User: A binder has to cover greasy side chains on this target's helices while accommodating the polar and charged groups among them. Which side chains suit that mixture? The target is a DUF5133 domain-containing protein from Streptomyces, and the binder is a nanobody, numbered sequentially rather than by antibody convention.

Target: MVLEPDPNVVRELVHRYDALTAPDVPRADASTRTRLEGIVYTLRVLTGAGDESKALSAARGLVSGRDGGPHSS

Starting binder: EVQLVESGGGVVQPGRSLRLSCAASGFTISKSNMHWVRQAPGKGLEWIGNIMPEGYTFYNPSLKSLVTISRDDSTNTLYLQMNSLRAEDTAIYYCARFTYDRDSSGSSDGLVSYWGKGTLVTVSS

Structure prediction before any mutation:
Amino acid sequence: MVLEPDPNVVRELVHRYDALTAPDVPRADASTRTRLEGIVYTLRVLTGAGDESKALSAARGLVSGRDGGPHSS
Amino acid sequence: EVQLVESGGGVVQPGRSLRLSCAASGFTISKSNMHWVRQAPGKGLEWIGNIMPEGYTFYNPSLKSLVTISRDDSTNTLYLQMNSLRAEDTAIYYCARFTYDRDSSGSSDGLVSYWGKGTLVTVSS
Repeated sequence: MVLEPDPNVVRELVHRYDALTAPDVPRADASTRTRLEGIVYTLRVLTGAGDESKALSAARGLVSGRDGGPHSS
Repeated sequence: EVQLVESGGGVVQPGRSLRLSCAASGFTISKSNMHWVRQAPGKGLEWIGNIMPEGYTFYNPSLKSLVTISRDDSTNTLYLQMNSLRAEDTAIYYCARFTYDRDSSGSSDGLVSYWGKGTLVTVSS
């Protein structure tokens, strides 16, 4: 069974990640860290990436590539 | 041995609600990140959502208003509540467990997946 990433799901998770890691958001907050861990875990599952850095990179690539709209010609 | 068995599928009319069950054995469901995934005819797998051990849930934004994931720790069972069902919700519904084990010999970087056989939901007028 292979779970292909849904761009809408990936976009939502990346947006949540970016919101929780914004400079104004306290990083030491336990609730924030638990949510971030859940987001990263879910992105690793959806992208098939082996670690957090690779999962985030793959997720951002999917959002950028899939959000380009119609083909440029 | 990890086993996941989905049940509760069947034929339902549009607009109705349905609750699916996933009986887990071989591990403690309340200590795992558990997922629901579906596959409609002619389409790929669609992630529905998950529930973390802490109780946080994440949902596919397209489905968030229609579904709720919960679990019963005393029966080691995962649930998917679906409301306002539509014809496009016709699919095989799977529960899944994803874990990170140390690399053994596979190509995946420590991700191990366990899937049930699925339960069919048909939404038909």

Model: The nanobody meets this surface with both its framework and its CDR loops. Every structure and binding effect here is computed, and would need experiments to confirm it.

User: Does changing H to I at position 35, F to Q at 58 and F to W at 98 cost any binding?

Model: Yes, predicted binding falls sharply. Originally, binder F58 rests against target L13, G38 and I39, binder F98 contacts target Y41 and V45, and binder H35 grazes that same pair. The mutant cannot be placed reliably, and no single change can be blamed.

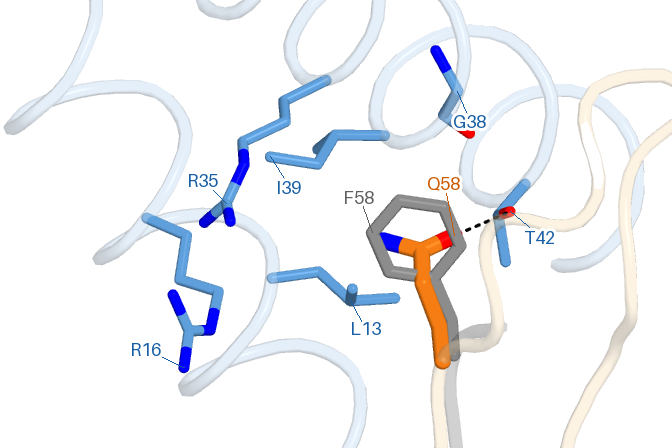
F to Q at position 58 near target L13, G38 and I39, with the old side chain gray, the new one orange and target residues blue. In every panel, a dashed line is a polar contact in that particular model; the discussion ignores those that don't recur across predictions.

User: Would N to Y at position 50 strengthen the grip?

Model: No, the modelled grip weakens. Binder N50, in CDR2, hydrogen-bonds to target T42. A ring may be too bulky here, though the mutant's placement is too uncertain to tell.

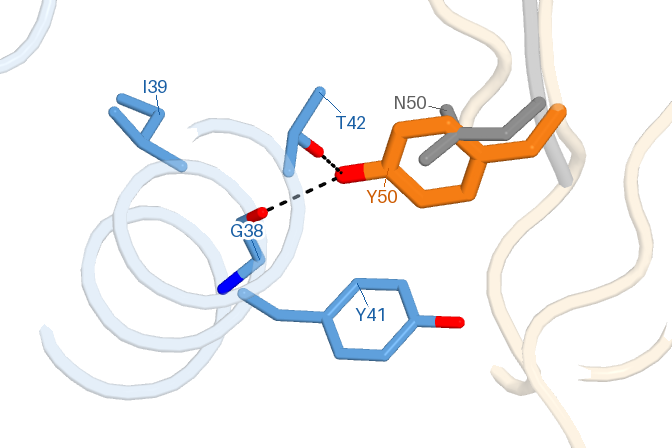
N to Y at position 50, near target Y41 and T42.

User: Claim: Y to F at position 100 makes a better binder. Agree or disagree?

Model: Agree, it is predicted to bind far better. This CDR3 ring gives up a hydrogen bond to target R44, but still lies against target Y41 and R44 and now reaches V45. A wholly nonpolar ring probably suits that patch. This mutant becomes the running best.

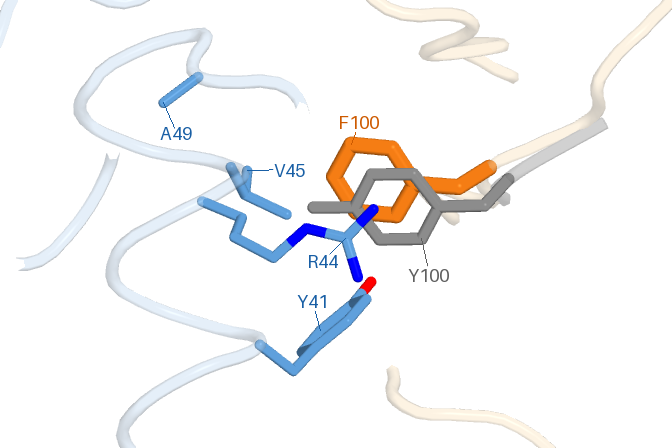
Y to F at position 100, near target Y41, R44 and V45.

User: Does H to M at position 35 reduce binding?

Model: Yes, predicted binding drops steeply. In the running best, H35 of CDR1 hydrogen-bonds to target Y41. Methionine leans on target V45 instead, and several contacts shift elsewhere. The lost polar bond may be what matters.

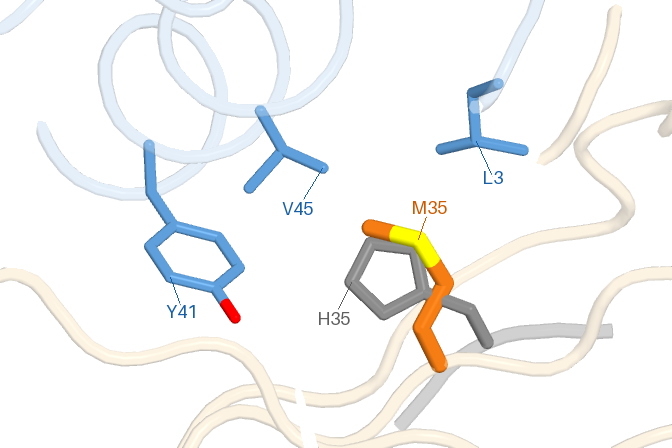
H to M at position 35, near target Y41 and V45.

User: Does M to Y at position 52 cost anything?

Model: Yes, a loss is predicted. Binder M52 touches target T34 and G38, whereas tyrosine keeps only G38. A flexible chain may follow this helix better than a rigid ring.

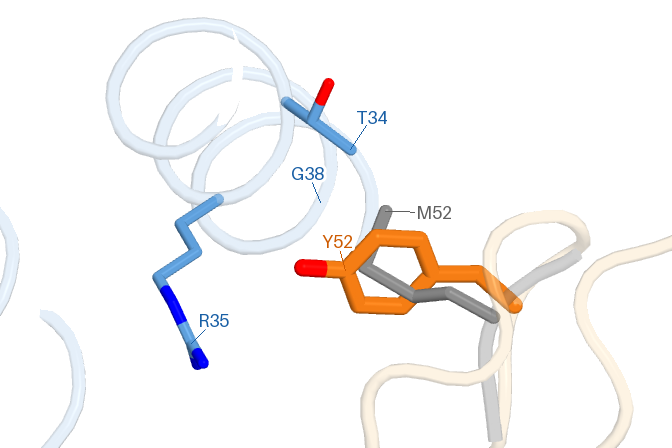
M to Y at position 52, near target T34 and G38.

User: Would F to M at position 98 tighten the hold?

Model: No, computed binding stays roughly where it was, so F98 remains. Methionine loses target V45 but keeps target L3 and the backbone hydrogen bond with Y41. Binder H35 picks up the V45 contact, perhaps compensating.

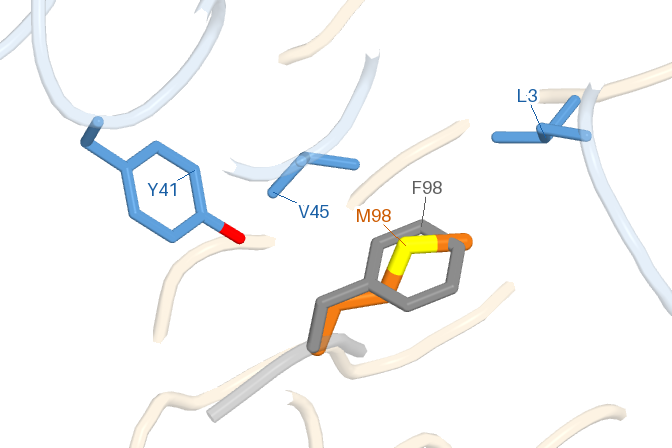
F to M at position 98, near target L3, Y41 and V45.

User: Claim: F to E at position 100 beats the running best. Agree?

Model: Disagree; it is expected to bind worse. Glutamate forms a salt bridge with target R44 but gives up the ring's packing across target Y41, R44 and V45. Binder H35 also loses its hydrogen bond. The charge pair apparently cannot repay those losses.

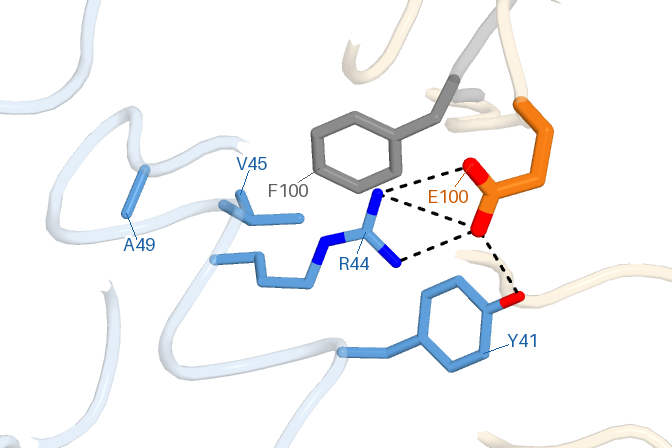
F to E at position 100, near target Y41, R44 and V45.

User: Does N to P at position 33 reduce binding?

Model: No, predicted binding increases, and proline joins the running best. Both residues sit against target Y41, which binder M52 now reaches too. Proline restricts the backbone and may steady CDR1 beside that ring.

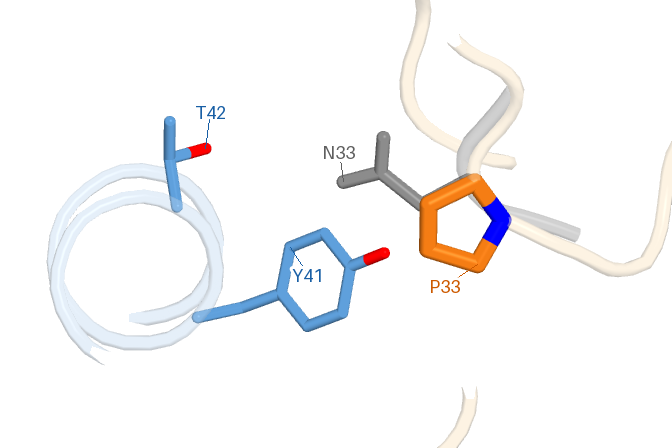
N to P at position 33, near target Y41 and T42.

User: Is there a cost to P to L at position 33?

Model: Yes, a large predicted one. Leucine still meets target Y41, but binder H35 and M52 both lose hold of it. The bigger side chain may disturb its neighbours' fit.

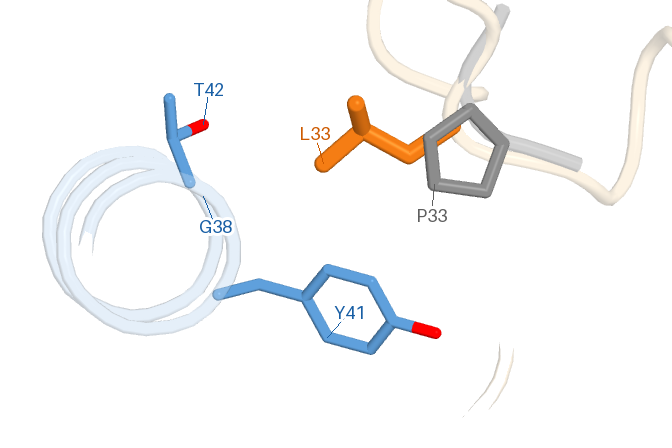
P to L at position 33, near target G38, Y41 and T42.

User: Would M to V at position 52, F to M at 100 and D to R at 109 strengthen the grip?

Model: No, the modelled grip loosens. Binder positions 52 and 100 both lose target Y41, and valine only skims target G38. Position 109, which brushed target G48 and G50, now has no stable partner. Less coverage of Y41 is a plausible cause, but the changes cannot be separated.

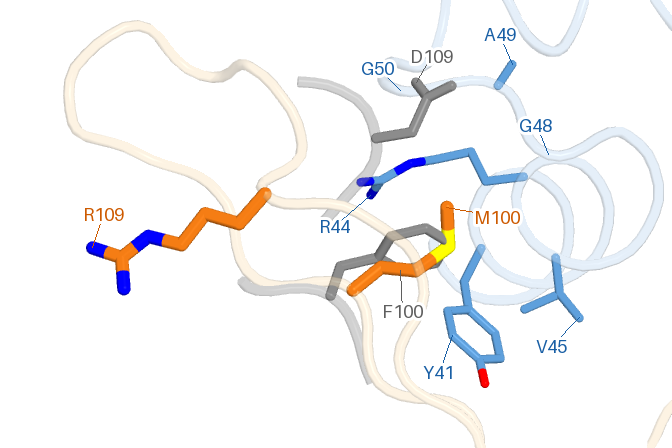
F to M at position 100 and D to R at 109, near target Y41, R44, V45 and G50.

User: Claim: E to S at position 54, Y to L at 56 and G to R at 110 improve on the running best. Agree?

Model: Agree, predicted binding improves, and all three carry forward. In CDR2, serine largely withdraws from target T34, while leucine keeps target T34 and R35 without tyrosine's hydrogen bond to S31. Binder position 110 has no lasting contact before or after, but its neighbour D109 gains a salt bridge with target R44. The credit belongs to the group.

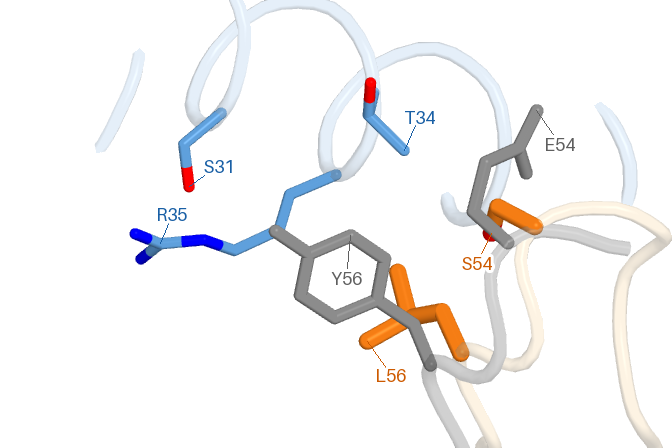
Y to L at position 56 and E to S at 54, near target S31, T34 and R35.

User: Do L to E at position 56, F to N at 98 and D to L at 109 reduce binding?

Model: Yes, computed binding is far weaker. Binder E56 trades target T34 for salt bridges with target R16 and R35. Binder N98 loses target L3, and binder L109 touches target G50 in place of the bridge to R44. Together, the losses seem to outweigh the new charge pairs.

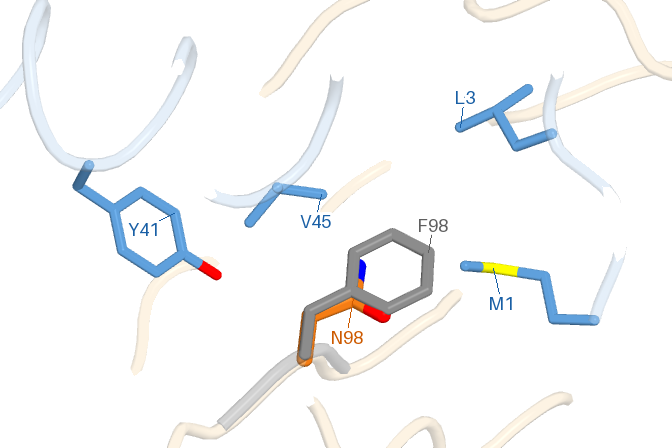
F to N at position 98, near target L3, Y41 and V45.

User: Does N to S at position 50 cost any binding?

Model: Yes, the predicted loss is large. Serine loses the hydrogen bond to target T42, probably because it is too short, and binder H35 lets go of target Y41.

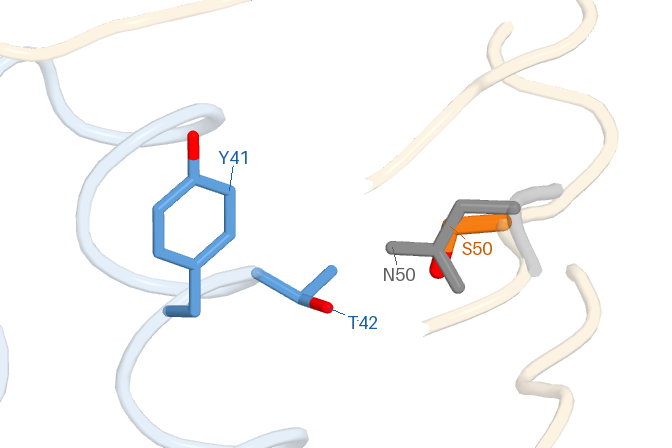
N to S at position 50, near target Y41 and T42.

User: Would D to G at position 103 strengthen binding?

Model: No, modelled binding is about level, so D103 stays. Neither residue at this CDR3 position engages the target consistently. Elsewhere, binder S108 gains a hydrogen bond to target K54, and binder P61 loses target N8.

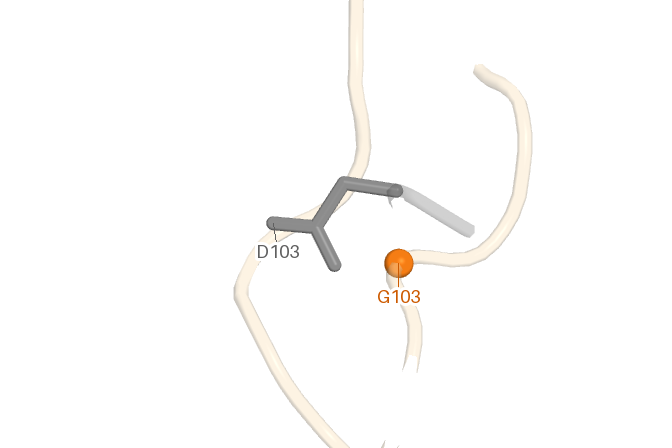
D to G at position 103, with no target residue close enough to draw.

User: Claim: P to T at position 33, F to Y at 100 and D to Y at 109 make a better binder. Agree?

Model: Disagree; it is predicted to bind far worse. Threonine keeps target Y41, but binder H35 and position 100 stop packing against it. Binder Y100 also loses target V45, while hydrogen-bonding to the backbone of target R44 and A49. Binder Y109 exchanges the salt bridge for contact with target G50. Each change's share is unclear, though tyrosine at 100 also trails phenylalanine when compared alone.

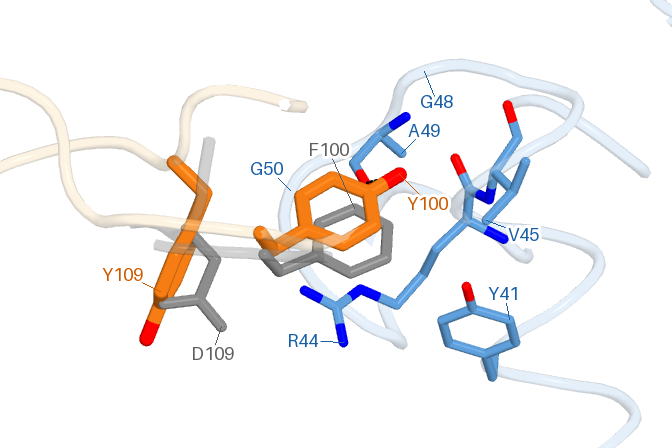
F to Y at position 100 and D to Y at 109, near target Y41, R44, A49 and G50.

User: Does N to G at position 50 reduce binding?

Model: Yes, it lowers predicted binding. Glycine has no side chain to reach target T42, and binder H35 loses target Y41 and V45. As with serine, this suggests that asparagine also helps keep H35 in place.

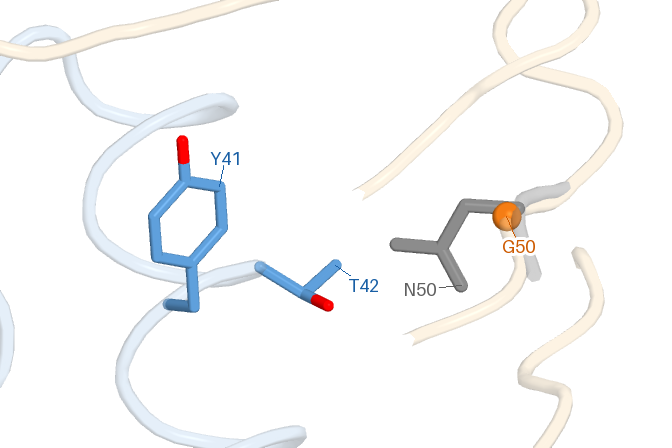
N to G at position 50, near target Y41 and T42.

User: Does F to M at position 58 cost anything?

Model: No, expected binding holds, though without a gain F58 is kept. Methionine preserves the contacts with target G38 and I39 and adds T42, so a nonpolar chain seems sufficient at this CDR2 position.

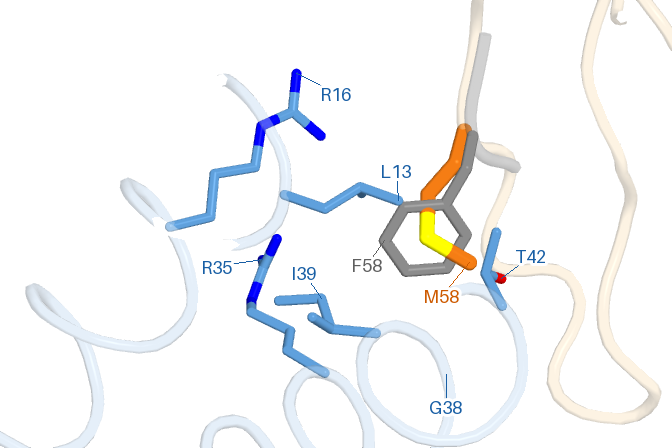
F to M at position 58, near target G38, I39 and T42.

User: Would H to I at position 35 strengthen the grip?

Model: No, the predicted grip is much weaker. Isoleucine still lies against target Y41 and V45 but cannot supply histidine's hydrogen bond to Y41. Framework contacts with target D6 and N8 also disappear. As with methionine, packing alone appears insufficient.

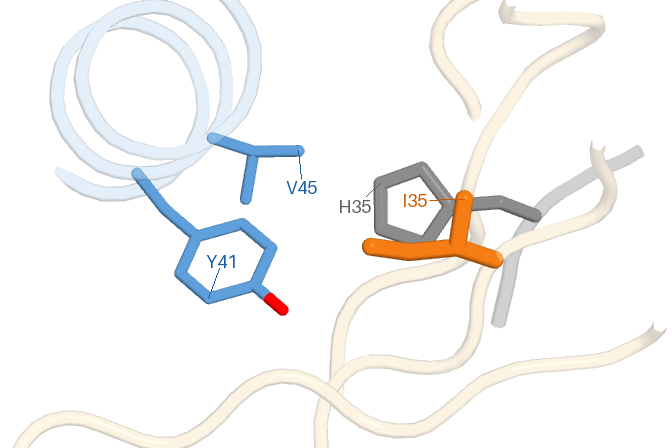
H to I at position 35, near target Y41 and V45.

User: Which design ranks highest overall?

Model: The one carrying P33, S54, L56, F100 and R110. It is predicted to bind far better than the start, with a confidently modelled interface.

Its sequence is: EVQLVESGGGVVQPGRSLRLSCAASGFTISKSPMHWVRQAPGKGLEWIGNIMPSGLTFYNPSLKSLVTISRDDSTNTLYLQMNSLRAEDTAIYYCARFTFDRDSSGSSDRLVSYWGKGTLVTVSS

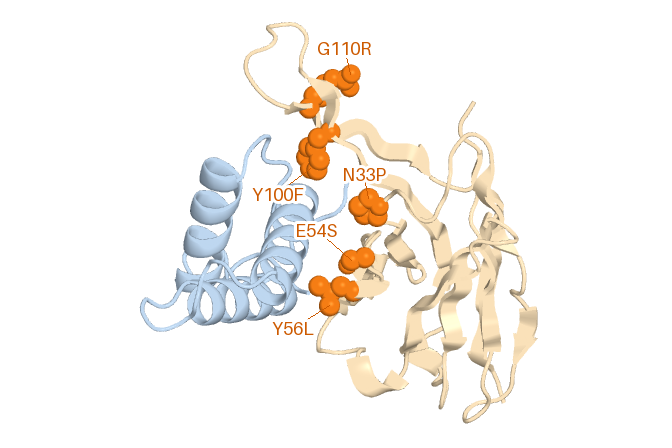
The whole final complex, with the target pale blue, the binder pale orange and side chains that differ from the start as orange spheres.

User: What does this target want from a binder?

Model: The predictions favor surrounding target Y41 and V45. On the binder, that means compact proline at 33, flexible methionine at 52, phenylalanine at 100, and phenylalanine or methionine at 98. Either of those two also serves at 58, over target G38 and I39. Framework residues, including L45 and W47, cover the target's nonpolar N-terminal stretch, though no mutant tests them.

They also favor two well-placed hydrogen bonds, from binder H35 to target Y41 and from binder N50 to target T42. Binder S54, L56 and R110 are supported only as a set, accompanied by the salt bridge from binder D109 to target R44.

In the binder, the predictions argue against nonpolar replacements at 35, shrinking or enlarging N50, leucine at 33, tyrosine at 52, and trading nonpolar packing at 100 for an extra hydrogen bond or salt bridge.